# Minibinder swaps against a Flavobacteriales zinc-ribbon protein

A phenylalanine in a loop just beyond a helix stands out at this site, with several hydrophobic binder side chains gathered around it. It belongs to the target, a transposase zinc-ribbon domain-containing protein from Flavobacteriales. All structures here are predicted, and the binding outcomes are computed from them, not measured.

Target sequence: MNLLHFIEQFPDEFSCKSHMKLARSKEGVICKKCQSKKHYWLKSKWMWQCSYCGFRTTLRSGTMMENSNLPIRTWYLAMAFMTFSKKGISAAELQRQLNHTRYTTIWSLMHRIRSGYATKNGTKS

Starting binder, 65 residues: PKISNKERGRRINALLDEAEALGKEYREETAGMSPEERKDLDKIYFPKFMPIFEAIPPVVFMLNQ

Co-folded model of the target and the binder:
């Protein structure tokens, strides 16, 4: 399967952030502080601000990505490779495809996506 | 909407299984074909994969329970 069309749709961090903003807006942003559903968008800061209490919500806030420093595009590429490649793509193969220097970072990323859990290296139960 | 980690994992794996099933069909349909021979099939199959992929990020973005 050819991933070039996917890469052309998501060529940079901006395109991925734009897609994520639209997806979160469609679901509706709920203020963590006051539970209001009314927000306005701070274009230059890439976040929502609650119309009632002023609390600011980022693209990552409340999601699996909240404590990740990886670019949003890295998450998108990982999901794309897992979708378009054979089931069971290895962390080593994904690391190679993303040209990422740390295997454990890629392994953790894949584990989070597959399990739905936030997991750290060495995390005890 | 909020989602448990277990339910999120279940939904993501179901989507990946759907993609794998589609991938198996594609590989069977294109077996033995050169890149040039399969161009028309690629135009049919790529649009079938994109909806599956596009369903994954919203599940990943759902708030933790």
């Amino acid at each position: 399967m050819n991933l070039l069309h996917f890469i052309e749709q998501f060529p940079d961090e901006f395109s991925c952030k734009s897609h994520m903003k639209l997806a979160r807006s469609k679901e509706g942003v709920i203020c963590k502080k006051c539970q209001s559903k009314k927000h306005y968008w701070l274009k230059s800061k890439w976040m929502w601000q609650c119309s009632y209490c002023g609390f600011r919500t980022t693209l990552r806030s409340g999601t699996m990505m909240e404590n990740s420093n990886l670019p949003i595009r890295t998450w998108y590429l990982a999901m794309a490779f897992m979708t378009f490649s054979k089931k069971g793509i290895s962390a080593a193969e994904l690391q190679r495809q993303l040209n990422h220097t740390r295997y454990t970072t890629i392994w953790s990323l894949m584990h989070r996506i597959r399990s739905g859990y936030a997991t750290k290296n060495g995390t005890k139960s | 909407p909020k989602i448990s980690n277990k339910e999120r994992g279940r939904r993501i794996n179901a989507l990946l299984d759907e993609a794998e099933a589609l991938g198996k069909e594609y590989r069977e349909e294109t077996a033995g074909m050169s890149p040039e021979e399969r161009k028309d099939l690629d135009k049919i199959y790529f649009p079938k994969f994109m909806p599956i992929f596009e369903a994954i990020p919203p599940v990943v973005f759902m708030l933790n329970q």

That residue is the target's Phe84. The binder's second helix lies across it and the neighbouring Phe6, Phe10, Tyr76, Met79 and Thr83, while its first helix reaches target residues 113 to 117. Each mutant is built on the best design so far, initially the starting binder.

Mutant 1. With binder lysine 6 to glutamate, aspartate 17 to serine and phenylalanine 53 to tyrosine in place, the target is predicted to be engaged far worse. No reliable complex emerges. Lys6 had no steady contact, Asp17 formed a salt bridge with target Lys87, and Phe53 sat among target Phe6, Phe10, Met79, Ala80, Thr83 and Phe84. A hydroxyl may suit that greasy pocket poorly, but the three swaps cannot be separated.

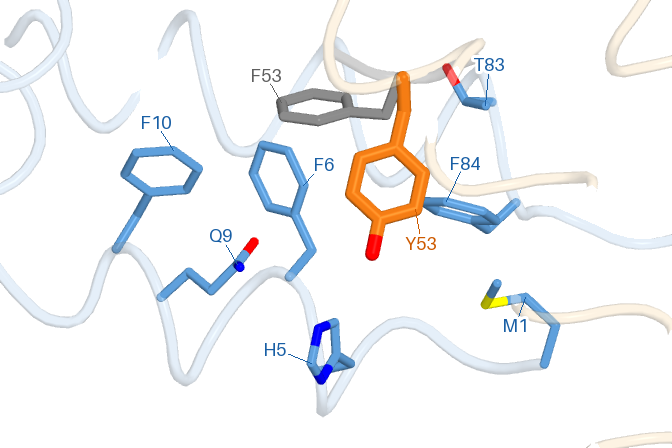
Phenylalanine 53 to tyrosine near target Phe6, Phe10 and Phe84, with the old side chain gray, the new one orange and target residues blue. These views use one predicted model apiece and draw its polar contacts as dashes; only those that persist from model to model count as bonds in the text.

Mutant 2. Under phenylalanine 46 to alanine, phenylalanine 53 to isoleucine and asparagine 64 to histidine, predicted binding is far worse. Phe46 rested against target Met1, His5 and Phe84, and Asn64 made a backbone hydrogen bond to target Gly62. Removing two rings from the hydrophobic face is a plausible cause, though the mutant's placement is too uncertain to tell.

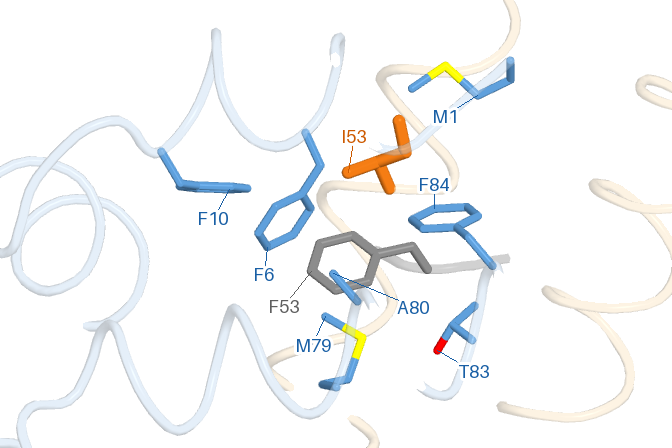
Phenylalanine 53 to isoleucine among target Phe6, Phe10, Met79 and Phe84.

Mutant 3. Phenylalanine 53 to leucine vs. the best design so far: far weaker in prediction. This swap alone leaves the binder without a dependable position on the target. Leucine is still hydrophobic, so the pocket probably rewards the shape of a flat ring beside its own aromatic residues.

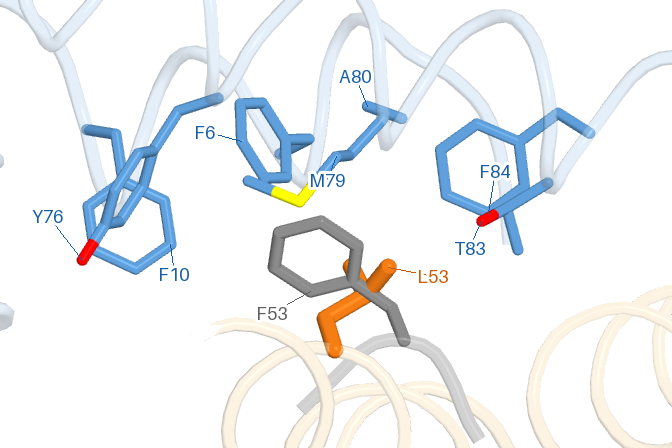
Phenylalanine 53 to leucine among target Phe6, Phe10, Tyr76 and Phe84.

Mutant 4. Introduce glutamate 20 to isoleucine, phenylalanine 46 to valine and phenylalanine 61 to tyrosine, and what you get is a steep decline in predicted binding. Glu20 hydrogen-bonded to the backbone of target Lys87, which isoleucine's side chain cannot do. Valine has less reach than Phe46, and tyrosine adds a hydroxyl where Phe61 met target Met20, Ala23, Met65 and Tyr76. With no trustworthy complex, any of these could be responsible.

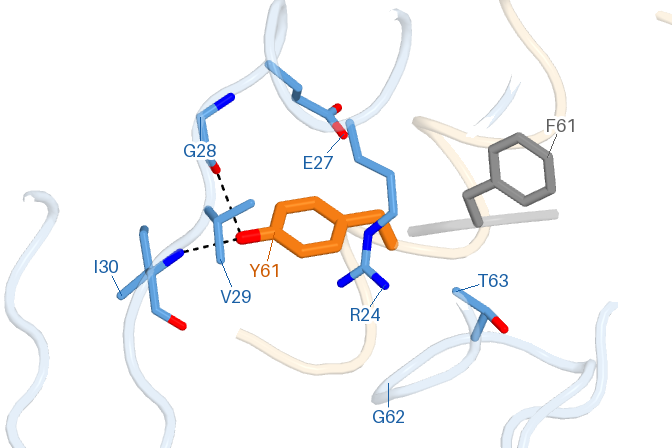
Phenylalanine 61 to tyrosine with target Arg24, Glu27 and Ile30.

Mutant 5. Consider phenylalanine 61 to histidine. Relative to the best design so far, predicted affinity is greatly lowered, and the binder finds no convincing placement. Histidine keeps a ring but is smaller and more polar, which probably fits badly between target Met20, Met65 and Tyr76.

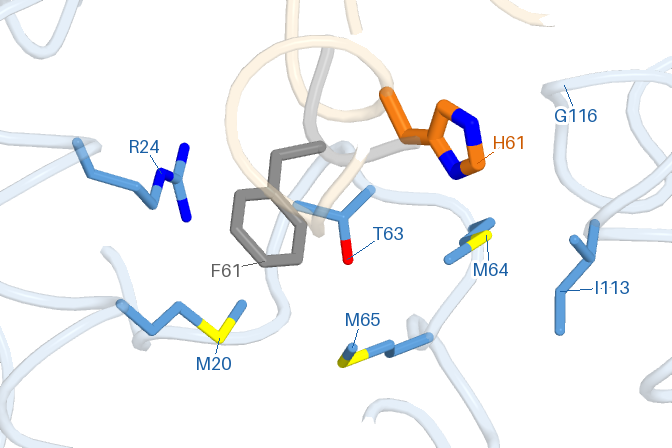
Phenylalanine 61 to histidine with target Met20, Met64 and Met65.

Mutant 6. With leucine 63 to glutamate in place, the target is predicted to be engaged better. Both side chains, in the binder's closing loop, lie against target Gly62. Binder Phe53 gains target Tyr76, while Phe61 loses Ala23 and Asn64 loses its bond to Gly62. These shifts do not clearly explain the gain, though an acid may suit the nearby target Arg24. Glu63 is carried forward.

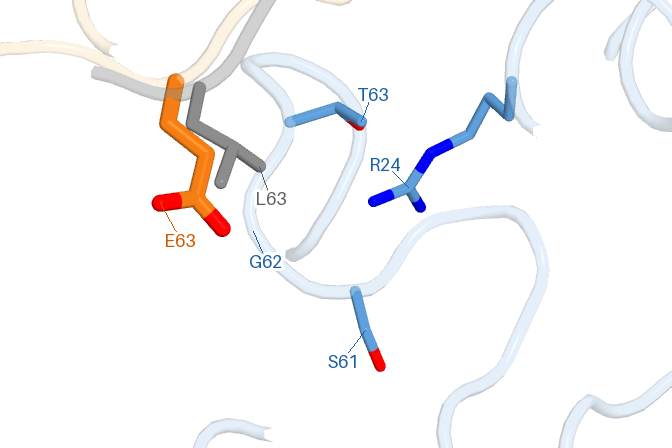
Leucine 63 to glutamate beside target Arg24 and Gly62.

Mutant 7. Under arginine 8 to methionine and tyrosine 26 to arginine, modelled binding is far worse, with no well-defined complex. Arg8 lay against target Met64 and Gly116, and in the starting design it hydrogen-bonded to the Gly116 backbone, which methionine's side chain cannot mimic. Tyr26 only grazed target Met1. That makes Arg8 the likelier loss, though neither swap is tested alone.

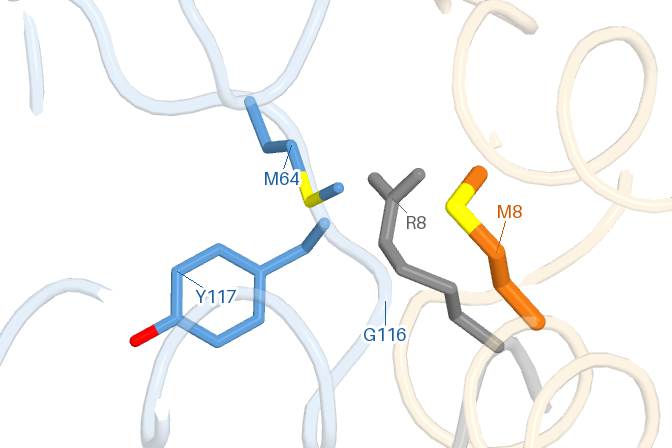
Arginine 8 to methionine beside target Met64, Gly116 and Tyr117.

Mutant 8. Phenylalanine 49 to leucine, proline 57 to serine and glutamate 63 to arginine vs. the best design so far: far weaker as computed. Phe49 covered target Met1 and Phe84, Pro57 touched His19, Tyr76 and Met79, and Glu63 lay by Gly62. A lost ring or a positive charge near target Arg24 could each hurt, but the uncertain complex cannot settle it.

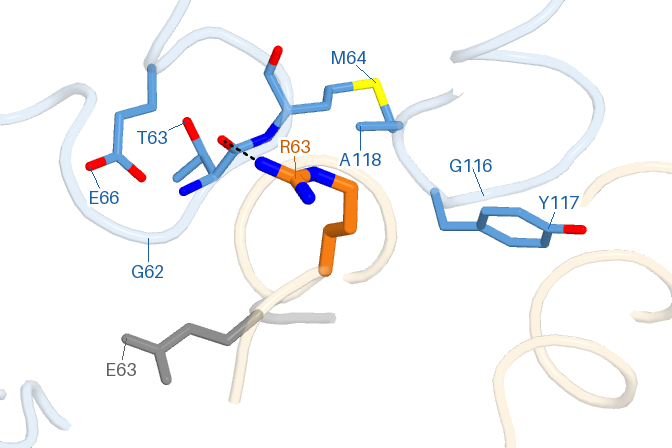
Glutamate 63 to arginine with target Gly62, Thr63 and Glu66.

Mutant 9. Introduce asparagine 5 to serine, leucine 41 to isoleucine and glutamate 54 to lysine, and the prediction is an improvement in binding. Ser5 touches target Tyr117 where Asn5 touched Gly116. Position 41 has no steady contact either way. Lys54 trades glutamate's hydrogen bond to target His19 for one to Gln9 and leans on Phe10, while binder Phe46 loses Phe84. No single swap can be credited, and all three are kept.

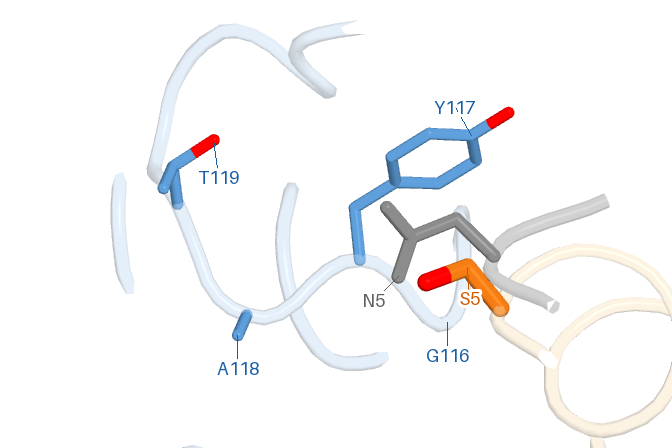
Asparagine 5 to serine beside target Gly116 and Tyr117.

Mutant 10. Consider glutamate 63 to leucine, which restores the starting residue. Predicted affinity is lowered. In the best design so far, Glu63 forms a salt bridge with target Arg24, whereas leucine keeps only the Gly62 contact. This single swap suggests that the negative charge is what the position contributes.

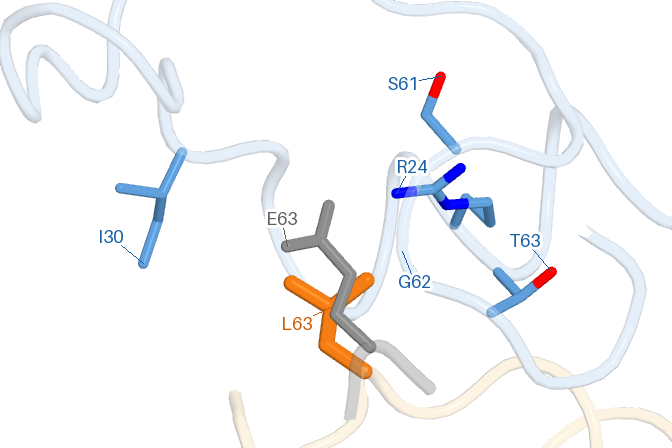
Glutamate 63 to leucine beside target Arg24, Ile30 and Gly62.

Mutant 11. With proline 1 to isoleucine and phenylalanine 53 to alanine in place, the target is predicted to be engaged worse. Ile1 makes a backbone hydrogen bond to target Glu27, which Pro1 simply touched. Ala53 keeps target Phe6, Thr83 and Phe84 but loses Phe10, Tyr76, Met79 and Ala80, the likely cost. The decline is milder than with leucine, although the parent design and the extra swap differ, so size alone does not explain this position.

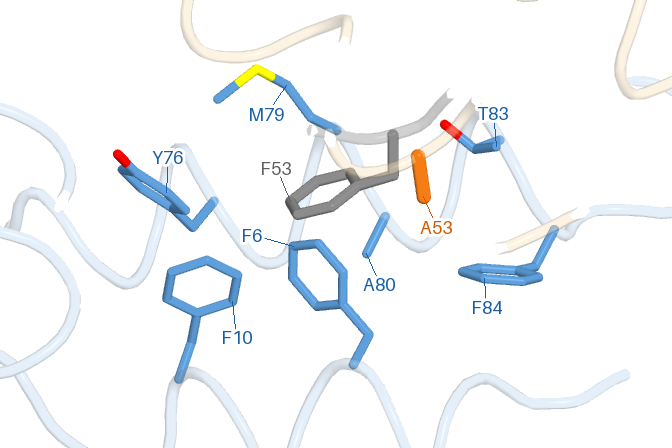
Phenylalanine 53 to alanine among target Phe6, Phe10, Met79 and Phe84.

Mutant 12. Under phenylalanine 49 to methionine, phenylalanine 53 to tyrosine and glutamate 63 to arginine, binding is expected to be far worse. Met49 retains target Met1 and Phe84, and Tyr53 stays in the pocket, hydrogen-bonding to the backbone of target Tyr76. Arg63 loses the salt bridge and only brushes target Arg24, Glu27, Ile30 and Gly62. Charge repulsion and the cost of burying a hydroxyl may both contribute.

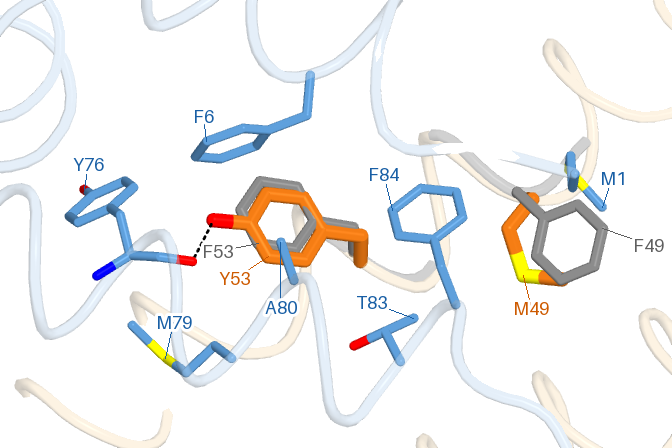
Phenylalanine 53 to tyrosine and phenylalanine 49 to methionine by target Met1, Tyr76 and Phe84.

Mutant 13. Isoleucine 12 to proline, phenylalanine 46 to tyrosine and phenylalanine 49 to tyrosine vs. the best design so far: far weaker in the model, with no reliable placement. Ile12 met target Ile113 from within the first helix, which proline could kink. The tyrosines add hydroxyls where Phe46 touched target Met1 and His5, and Phe49 touched Met1 and Phe84. Either change may matter.

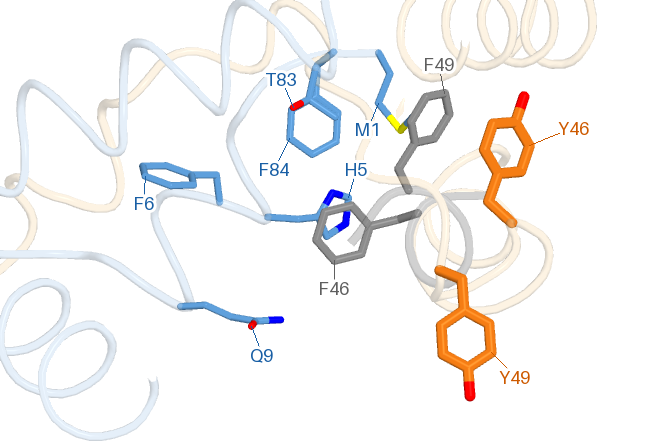
Phenylalanine 46 to tyrosine and phenylalanine 49 to tyrosine, laid onto the earlier design's pose, near target Met1, His5 and Phe84.

Mutant 14. Introduce proline 57 to serine and proline 58 to arginine, and what you get is a large improvement in predicted binding. Ser57 keeps target Met79 but gives up His19 and Tyr76. Pro58 hardly reached target Ala23, whereas Arg58 forms a salt bridge with Glu27. Binder Leu16 gains target Arg114 and Phe46 gains Phe6 and Phe84, while Met50 loses Gln9 and Lys54 loses Phe10. The charge pair may help, as may freeing the helix of two prolines. Ser57 also appeared in mutant 8, so it is no guarantee by itself. Both swaps are kept.

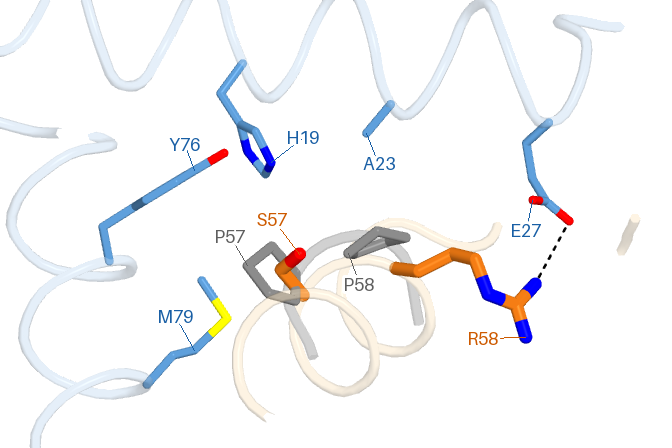
Proline 57 to serine and proline 58 to arginine by target His19, Glu27 and Met79.

Mutant 15. Consider leucine 16 to alanine, phenylalanine 46 to methionine and arginine 58 to isoleucine. Computed affinity is lowered. Ala16 scarcely reaches target Met82 and Arg114, which leucine covered. Met46 holds target Met1 and His5 but loses Phe6, Gln9 and Phe84, and Ile58 gives up the Glu27 salt bridge. New contacts from binder Ile12 and Asn13 to target Arg114 apparently do not compensate.

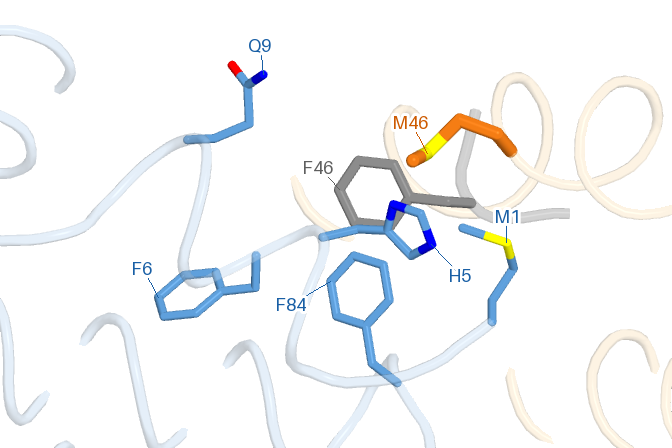
Phenylalanine 46 to methionine near target Met1, His5, Phe6 and Phe84.

Mutant 16. With lysine 43 to arginine in place, the target is predicted to be engaged about as well as before. Lys43 only skimmed target His5, and Arg43 has no steady contact, as fits a conservative change at the rim. The swap is not kept.

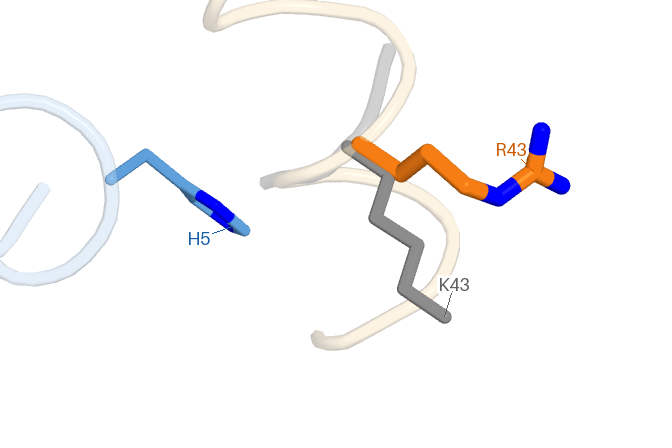
Lysine 43 to arginine near target His5.

The best design overall is mutant 14, carrying Ser5, Ile41, Lys54, Ser57, Arg58 and Glu63. Its interface is confidently modelled, and it is predicted to bind far better than the starting binder.

Final sequence: PKISSKERGRRINALLDEAEALGKEYREETAGMSPEERKDIDKIYFPKFMPIFKAISRVVFMENQ

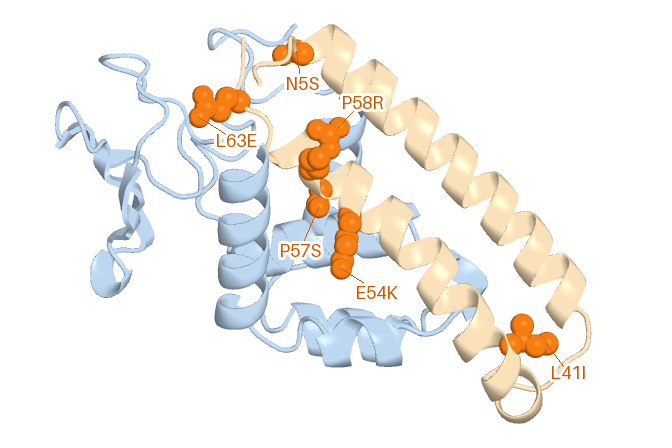
The final complex, with the target pale blue, the binder pale orange and the side chains that differ from the start as orange spheres.

The predictions favor a hydrophobic face built on phenylalanines. Binder Phe53 fills the pocket between target Phe6, Phe10, Met79 and Phe84, and Phe61 sits against Met20, Met65 and Tyr76. Single swaps support both. Binder Phe46 and Phe49 cover target Met1 and Phe84, while Arg8, Ile12 and Leu16 hold the stretch from Ile113 to Gly116, though the evidence for these comes only from combined swaps.

At the edge, the predictions favor complementary charges: glutamate at binder position 63 for target Arg24, and arginine at 58 for target Glu27, the latter introduced together with serine at 57. They disfavor smaller or more polar replacements for the phenylalanines, leucine or arginine at 63, and possibly proline within either helix.